# Side-chain swaps in a nanobody against ribosomal protein bS6

The target was small ribosomal subunit protein bS6 from a Chloroflexota bacterium: MAQGETEYEIMVVLHPDIVGEQVDERMAHLRGTLTQHGNDVTEVIDWGRRRLAYPIKQSYEGHYLIAHYDGGADARRDELEQSLLIDEQVLRHLIVRRDH

The starting nanobody, numbered sequentially along its chain, was: QVQLVESGGGLVQAGGSLRLSCAASERISSDHPMGWFRQAPGKEREFVAAIQLSLGLTDYADSVKGRFTISRDNNKNTISLQMNSLKPEDTAVYYCAASRSLTVFLREDEIDHWGQGTQVTVSS

Predicted complex (target, then binder):
Amino acid sequence: MAQGETEYEIMVVLHPDIVGEQVDERMAHLRGTLTQHGNDVTEVIDWGRRRLAYPIKQSYEGHYLIAHYDGGADARRDELEQSLLIDEQVLRHLIVRRDH
Amino acid sequence: QVQLVESGGGLVQAGGSLRLSCAASERISSDHPMGWFRQAPGKEREFVAAIQLSLGLTDYADSVKGRFTISRDNNKNTISLQMNSLKPEDTAVYYCAASRSLTVFLREDEIDHWGQGTQVTVSS
């Protein structure tokens, strides 16, 4: 029985004022947050700034980060999502399970 | 299981406009990206535009920015591509695509569903 891991992708939309070395700091922070909540991060991708199809929290742009990770038996998705919801620099996030 | 059907292709003079549509046979979650690729004769298929509704994401190839607009009607399970100021270089077969991967906007080999394509021909 596969008890350990399910493959996930998360996209995090950051406030567009995040620039330069702040992006690297946010990428490291995303990796750390995922790991802290029991996930094994395989990749973090900086997709960059994009114009939004509609405004989110009064912003018309967002800075997109993607991470790929495996959720283990100790993964705590609710706590992970709570950490993202209280983060003022995160406009929105989405977790998608990868089926193979 | 999911089938994508494009429509709206045709012949148009340079400077003109066309609107492509793509209908999915089953509902596709607003969490999953959909988009357009194109392939001209003798060339590799290339990314044109993508939309992912739940995150508000749109993305465009540099060659079409400012001229093309992608939109998605979540209630009608369709996406559209408004193509303005068309150039002969836009001549291609346009394919609708859908994926469950958030990275598909950049990697067409991870696309789960392709349409059969619709021809767009721009005459000078």
């Amino acid at each position: 029985m596969a008890q350990g891991e399910t493959e996930y992708e998360i996209m995090v939309v950051l406030h567009p004022d995040i620039v330069g070395e702040q992006v690297d700091e946010r990428m490291a922070h995303l990796r750390g947050t995922l790991t802290q909540h029991g996930n094994d991060v395989t990749e973090v991708i900086d997709w960059g700034r994009r114009r939004l199809a509609y405004p989110i929290k009064q912003s018309y742009e967002g800075h997109y980060l993607i991470a790929h990770y495996d959720g283990g038996a100790d993964a705590r998705r609710d706590e992970l999502e709570q950490s993202l919801l209280i983060d003022e620099q995160v406009l929105r996030h989405l977790i998608v399970r990868r089926d193979h | 299981q999911v089938q994508l059907v494009e429509s709206g292709g045709g012949l148009v003079q340079a400077g003109g406009s066309l609107r492509l549509s793509c209908a999915a046979s089953e509902r596709i979650s607003s969490d999953h990206p959909m988009g357009w690729f194109r392939q001209a004769p003798g060339k590799e298929r290339e990314f044109v535009a993508a939309i992912q509704l739940s995150l508000g994401l749109t993305d465009y190839a540099d060659s079409v920015k400012g001229r093309f607009t992608i939109s998605r009607d979540n209630n009608k399970n369709t996406i559209s591509l408004q193509m303005n100021s068309l150039k002969p270089e836009d001549t291609a077969v346009y394919y609708c695509a859908a994926s469950r991967s958030l990275t598909v906007f950049l990697r067409e080999d991870e696309i789960d569903h392709w349409g059969q394509g619709t021809q767009v021909t721009v005459s000078s």

Every structure and every effect on binding described here was predicted by computation rather than measured.

## CDR1 and CDR2

In round 1, Asp31→Asn in the binder's CDR1 left predicted binding about as it was. Both side chains rested against target Leu94, suggesting that this contact did not need a charge. Elsewhere, the binder's CDR3 lost its contacts with target Glu9 and gained others with Met11 and Ile66. The starting design remained the parent sequence, the best so far and the basis for the next swap.

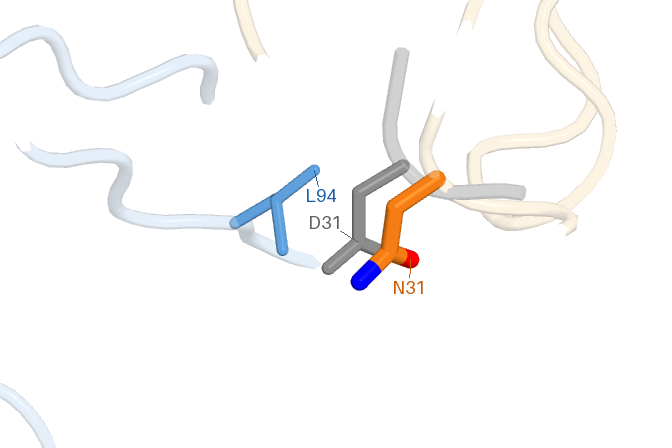
Asp31→Asn is shown beside target Leu94, with the old side chain in gray, the new one in orange and the target in blue. The close-ups each come from a single predicted structure, whose polar contacts are dashed; a bond that most other predictions lack is treated as absent in the text.

In round 2, the CDR2 variant Gly56→Asp + Leu57→Ala was predicted to bind far more weakly. Gly56 had made backbone hydrogen bonds to target Ala53 and Tyr54, while Leu57 had lain against target Met11, Trp47, Arg50 and Tyr64. The variant could not be placed reliably on the target. Either the added charge or the lost hydrophobic bulk could have been responsible, and both swaps were dropped.

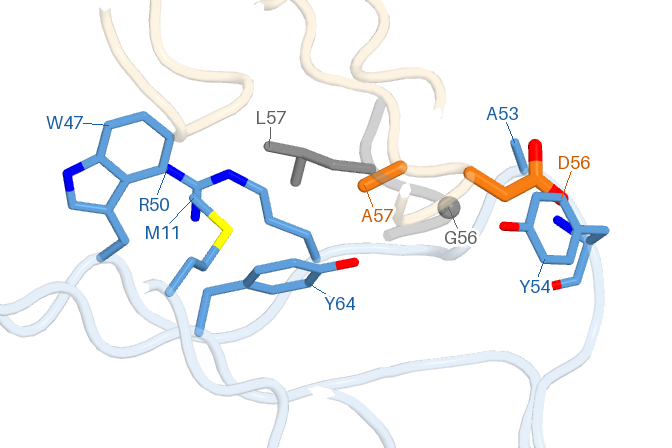
Gly56→Asp + Leu57→Ala is overlaid on the parent pose, with target Met11, Trp47, Arg50, Ala53, Tyr54 and Tyr64.

With Thr58→Trp in round 3, modelled binding came out far weaker than for the parent sequence. The threonine had hydrogen-bonded to the backbone of target Arg51 and touched Ala53. With tryptophan, no trustworthy arrangement emerged, perhaps because the bulky ring neither fitted nor replaced the hydroxyl. Thr58 stayed.

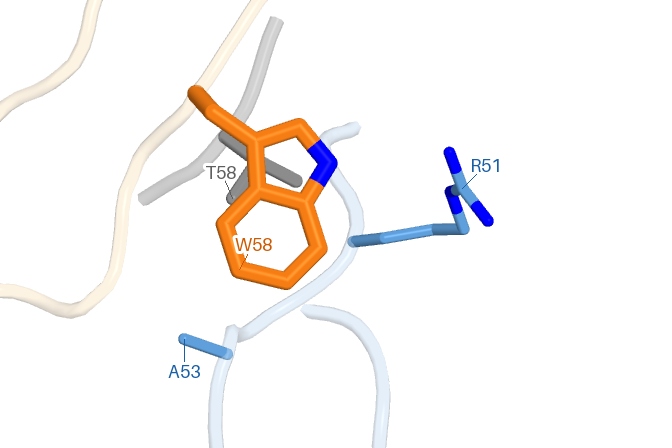
Thr58→Trp is shown with target Arg51 and Ala53.

Round 4 evaluated Leu55→Met, which helped predicted binding. Methionine kept leucine's contacts with target Met11, Val13, His93 and Leu94, along with the backbone hydrogen bond to Tyr64, and also reached target Arg92. Its longer, unbranched chain probably followed this strand surface more closely. The variant became the parent sequence.

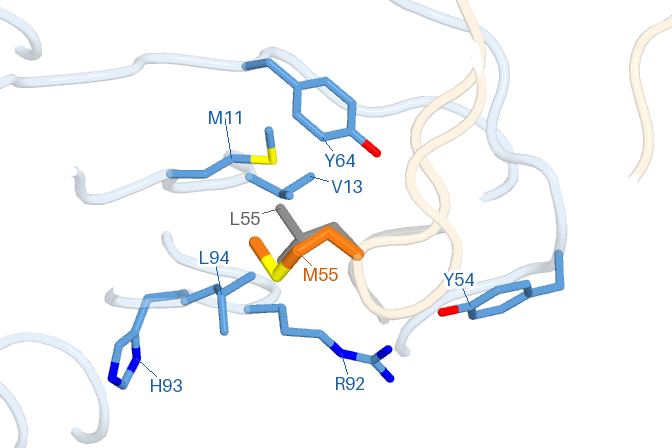
Leu55→Met is shown among target Met11, Val13, Tyr54, Tyr64, Arg92, His93 and Leu94.

In round 5, Leu57→Ile in the binder greatly weakened computed binding. Isoleucine still touched target Trp47 and Tyr64, but exchanged Arg50 for Met11 and lost the backbone hydrogen bond to Tyr64. Binder Met55 also lost its bond to Tyr64 and its contact with target Val13, and binder Thr58 lost its bond to target Arg51. Moving the side-chain branch nearer the backbone may have disturbed the whole loop. Leucine was retained.

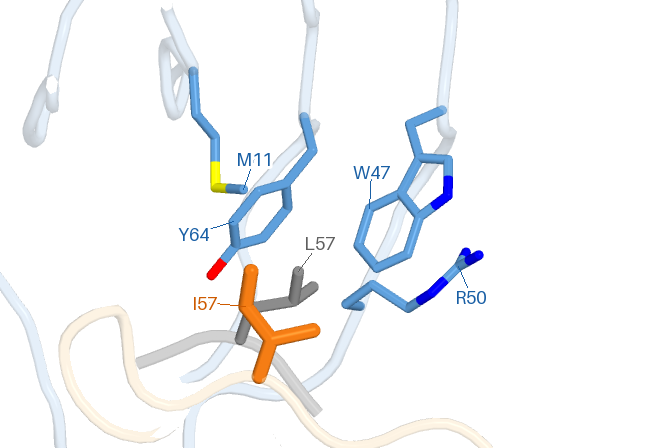
Leu57→Ile is shown with target Met11, Trp47, Arg50 and Tyr64.

## CDR2 and CDR3 across the target's strands

In round 6, the Gly56→Ala + Val104→Phe variant was predicted to bind more strongly. Ala56 kept backbone hydrogen bonds to target Ala53 and Tyr64, lost the one to Tyr54, and nestled against Leu52 and Tyr54. In CDR3, Val104 had made no lasting contact, whereas Phe104 covered target Glu9, Ile10, Met11, Leu94 and Val96.

The binder also shifted. Its Leu53 gained packing against target Tyr54 and its Phe105 against target Ile66, while its Asp31, Met55 and Leu57 left target Leu94, Val13 and Arg50, respectively. Burying more hydrophobic surface was a plausible cause of the gain, but neither swap could be credited alone. Both entered the parent sequence.

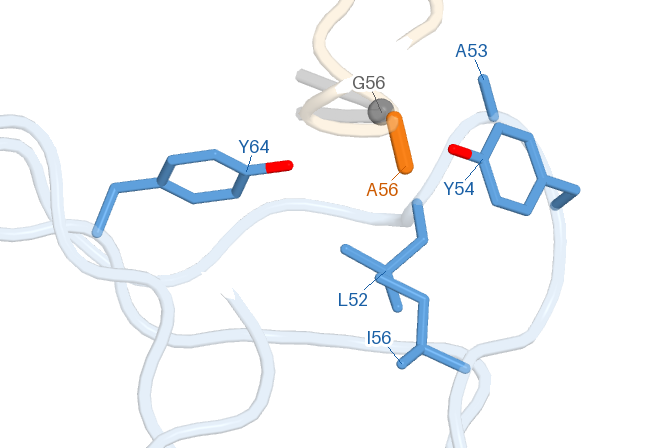
Gly56→Ala is shown with target Leu52, Ala53, Tyr54, Ile56 and Tyr64.

With Arg107→Asp in CDR3, predicted binding in round 7 came out about equal to that of the parent sequence. Arginine had only grazed target Glu9, and aspartate found no regular partner, which probably explained why the charge reversal mattered so little. Binder Ala56 picked up a contact with target Ile56, but the swap was not kept.

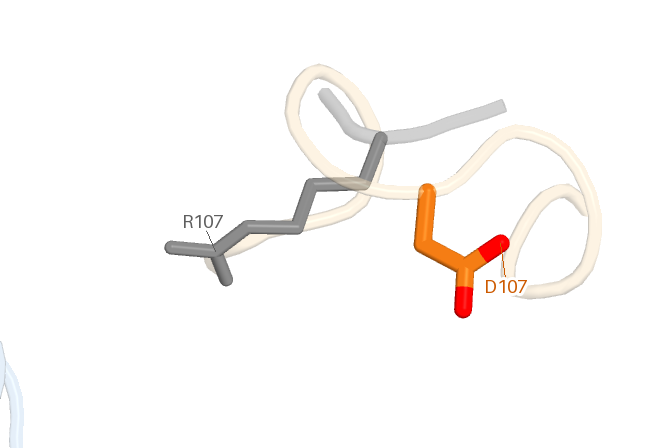
Arg107→Asp is shown with the old binder overlaid on the new pose and no target residue close enough to draw.

Round 8 tested Asp59→Phe in CDR2, which hurt modelled binding badly and left the binder's placement uncertain. Asp59 had formed a salt bridge with target Arg50 in the starting design, but by now it merely brushed Trp47, so its contacts did not explain the loss. A large ring may have been hard to accommodate there. The swap was discarded.

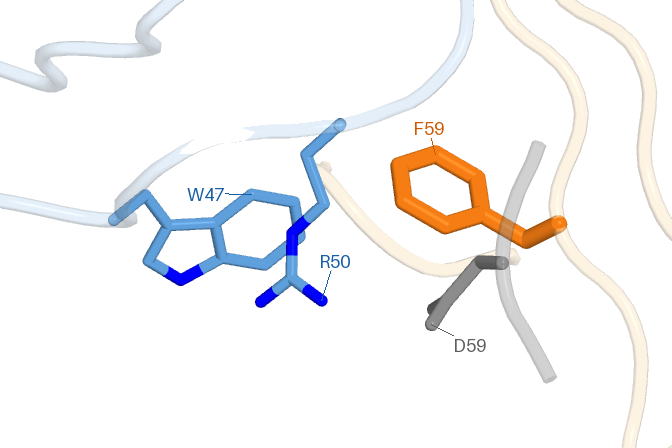
Asp59→Phe is shown with target Trp47 and Arg50.

In round 9, Leu57→Trp in the binder weakened predicted binding. Tryptophan met the same target residues as leucine, Met11, Trp47 and Tyr64, but the binder moved. Its Ala56 lost the hydrogen bond to target Tyr64, and its Leu53 and Phe104 lost packing against target Tyr54 and Glu9, respectively. New contacts from binder Asp31 to target Leu94 and binder Leu102 to target Glu9 apparently did not compensate. The ring seemed to fit only at its neighbours' expense, and Leu57 stayed.

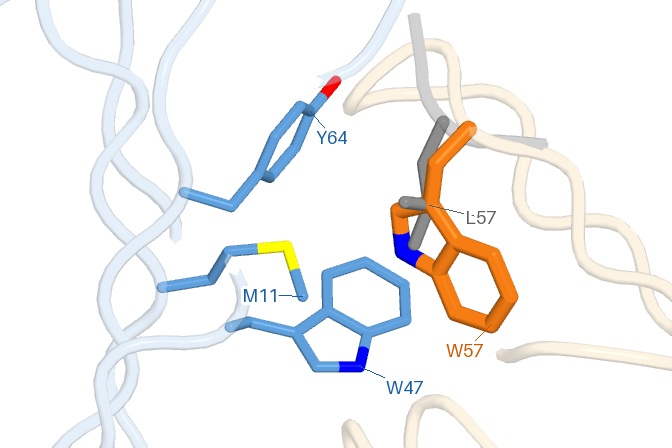
Leu57→Trp is shown with target Met11, Trp47 and Tyr64.

## Along CDR3

In round 10, the Leu102→Met variant was expected to bind more strongly. Both side chains lay against target Leu94 and Val96, so the contacts offered no explanation for the gain. Met102 was carried into the parent sequence.

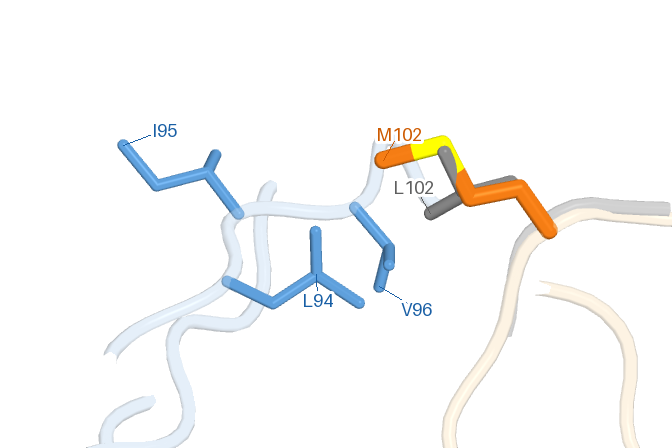
Leu102→Met is shown with target Leu94, Ile95 and Val96.

With Ser54→Gly + Thr103→Phe in round 11, computed binding came out weaker than for the parent sequence. In CDR2, glycine preserved serine's backbone hydrogen bonds to target Tyr54 and Arg92. Thr103 had scarcely reached target Val96, whereas Phe103 spread over target Glu9, Glu43, Ile45, Ile66, Ala67 and His68, and binder Met102 lost target Leu94. The cost could have come from a more flexible CDR2 or from a ring lodged among acidic residues. Neither swap was kept.

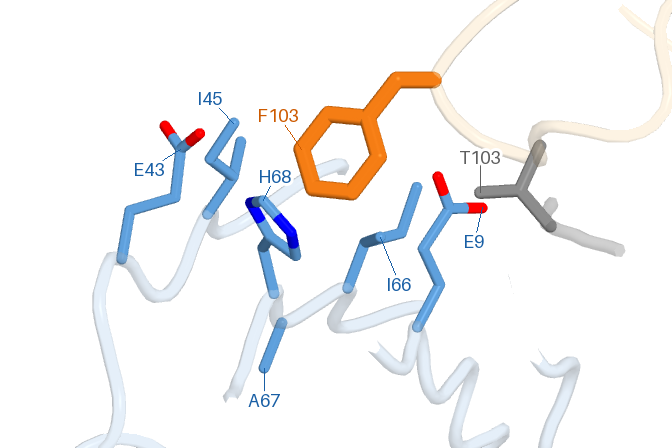
Thr103→Phe is shown with target Glu9, Glu43, Ile45, Ile66, Ala67 and His68, with the old binder overlaid on the new pose.

Round 12 evaluated Met102→Ala, which neither helped nor hurt predicted binding appreciably. Alanine gave up target Leu94 and only skimmed Val96, while binder Asp31 regained contact with Leu94. This suggested that the gain in round 10 had owed little to methionine's own packing. The parent sequence kept Met102.

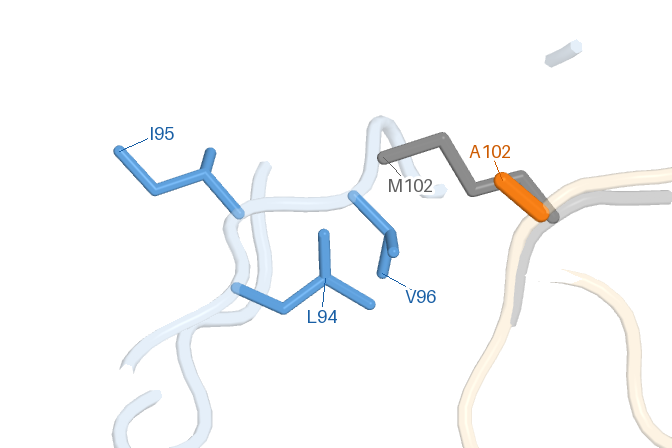
Met102→Ala is shown with target Leu94, Ile95 and Val96.

In round 13, Glu110→Lys in the binder left modelled binding essentially unchanged. Glutamate had no consistent partner, and lysine made only a glancing contact with target His100, so the position was probably too peripheral for its charge to count. Binder Asp31 again touched target Leu94. The swap was not adopted.

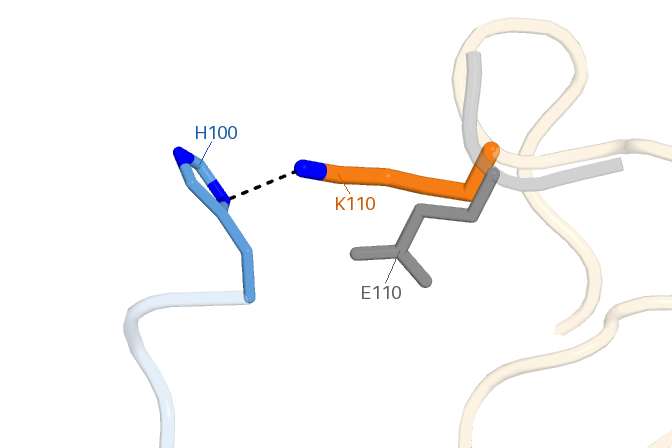
Glu110→Lys is shown with target His100.

In round 14, the Thr103→Val variant was predicted to bind more weakly. Replacing the hydroxyl with a methyl group took the residue from the edge of target Val96 onto Ile45, Trp47, Ile66 and His68, and the binder shifted. Its Asp59 gained a salt bridge with target Arg50, and its Asp31 and Met55 reached target Leu94 and Val13. However, its Leu53, Thr58 and Met102 lost packing against target Tyr54, Ala53 and Leu94, respectively. As perhaps in round 11, a hydrophobic residue here seemed to win new contacts at the cost of more useful ones. Thr103 stayed.

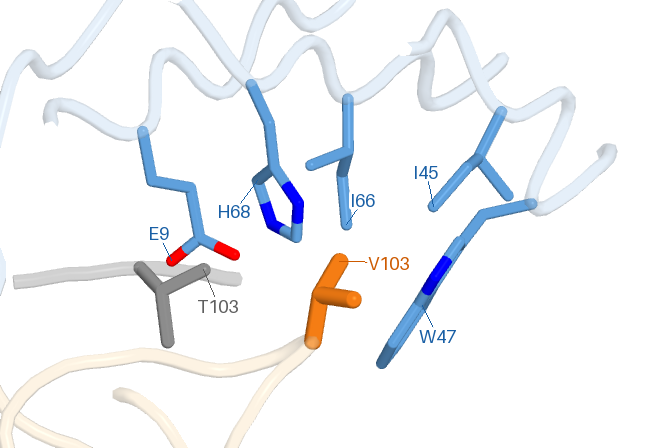
Thr103→Val is shown with target Glu9, Ile45, Trp47, Ile66 and His68, with the old binder overlaid on the new pose.

## The middle of CDR2 and the start of CDR3

With Leu57→Glu in round 15, predicted binding came out far weaker than for the parent sequence. Leucine had sat against target Met11, Trp47 and Tyr64, and the variant had no dependable position on the target. Burying a carboxylate in that largely nonpolar patch was probably too costly. The swap was dropped.

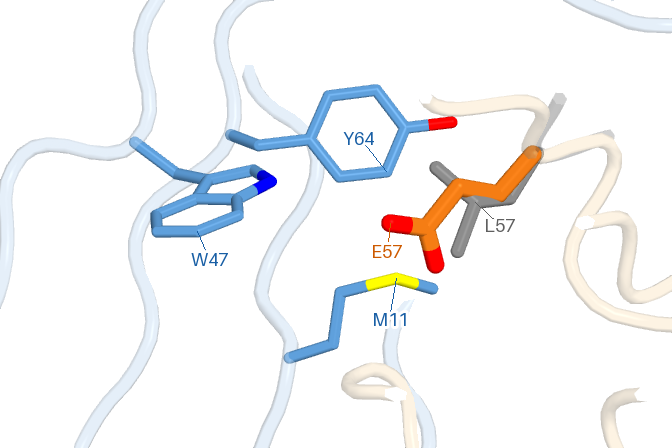
Leu57→Glu is shown with target Met11, Trp47 and Tyr64.

Round 16 tested Arg100→Ser in CDR3, which made no clear difference to computed binding. Neither side chain held a persistent contact with the target, so there was presumably little to lose or gain. The parent sequence was unchanged.

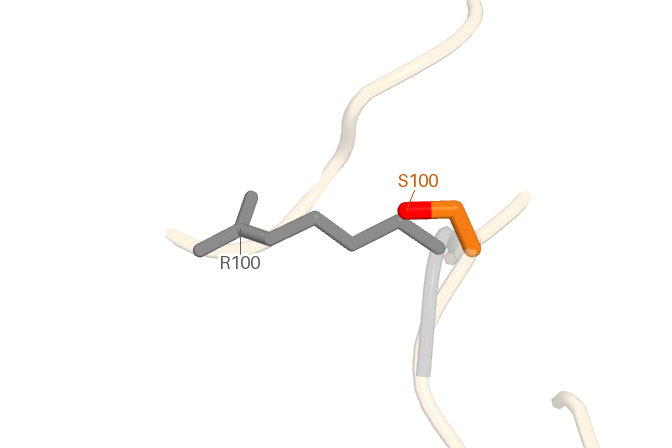
Arg100→Ser is shown with no target residue close enough to draw.

## The whole interface

The best design carried Leu55→Met + Gly56→Ala + Leu102→Met + Val104→Phe. It was predicted to bind far better than the starting nanobody, through a confidently modelled interface.

Its sequence was: QVQLVESGGGLVQAGGSLRLSCAASERISSDHPMGWFRQAPGKEREFVAAIQLSMALTDYADSVKGRFTISRDNNKNTISLQMNSLKPEDTAVYYCAASRSMTFFLREDEIDHWGQGTQVTVSS

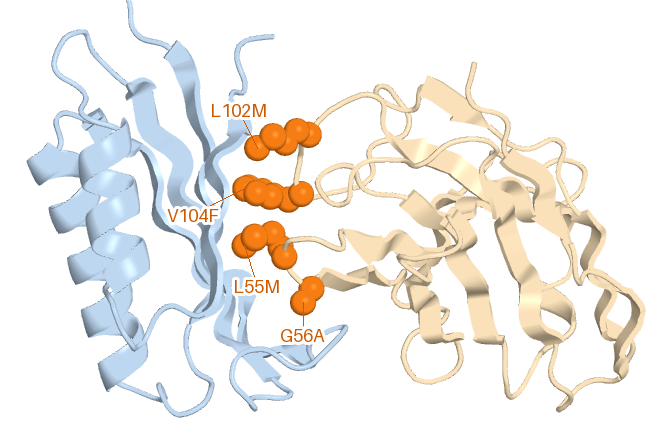
The final complex is shown with the target in pale blue, the binder in pale orange and the side chains that differ from the start as orange spheres.

The predictions favored a binder whose CDR2, at positions 53 to 58, combined close packing with backbone hydrogen bonds to target Ala53, Tyr54, Tyr64 and Arg92. They preferred flexible methionine to leucine at binder position 55. At 57, against target Met11, Trp47 and Tyr64, they preferred leucine, and shape seemed to matter as well as hydrophobicity, since isoleucine, tryptophan and glutamate all fared worse. A small alanine at 56 and an aromatic phenylalanine at 104 were favored as a pair. Binder Phe104 and Phe105 together covered the hydrophobic strand surface formed by target Met11, Trp47, Ile66, Leu94 and Val96.

Binder position 102 did better with methionine than with leucine, although alanine served about as well as methionine, and the charge changes at 31, 100, 107 and 110 made little difference. The predictions argued against large aromatics in place of binder Thr58 or Asp59, and against hydrophobic replacements for Thr103. Added contacts alone were no guide: the favored designs covered the target's nonpolar strands while keeping most of the CDR2 backbone hydrogen bonds in place.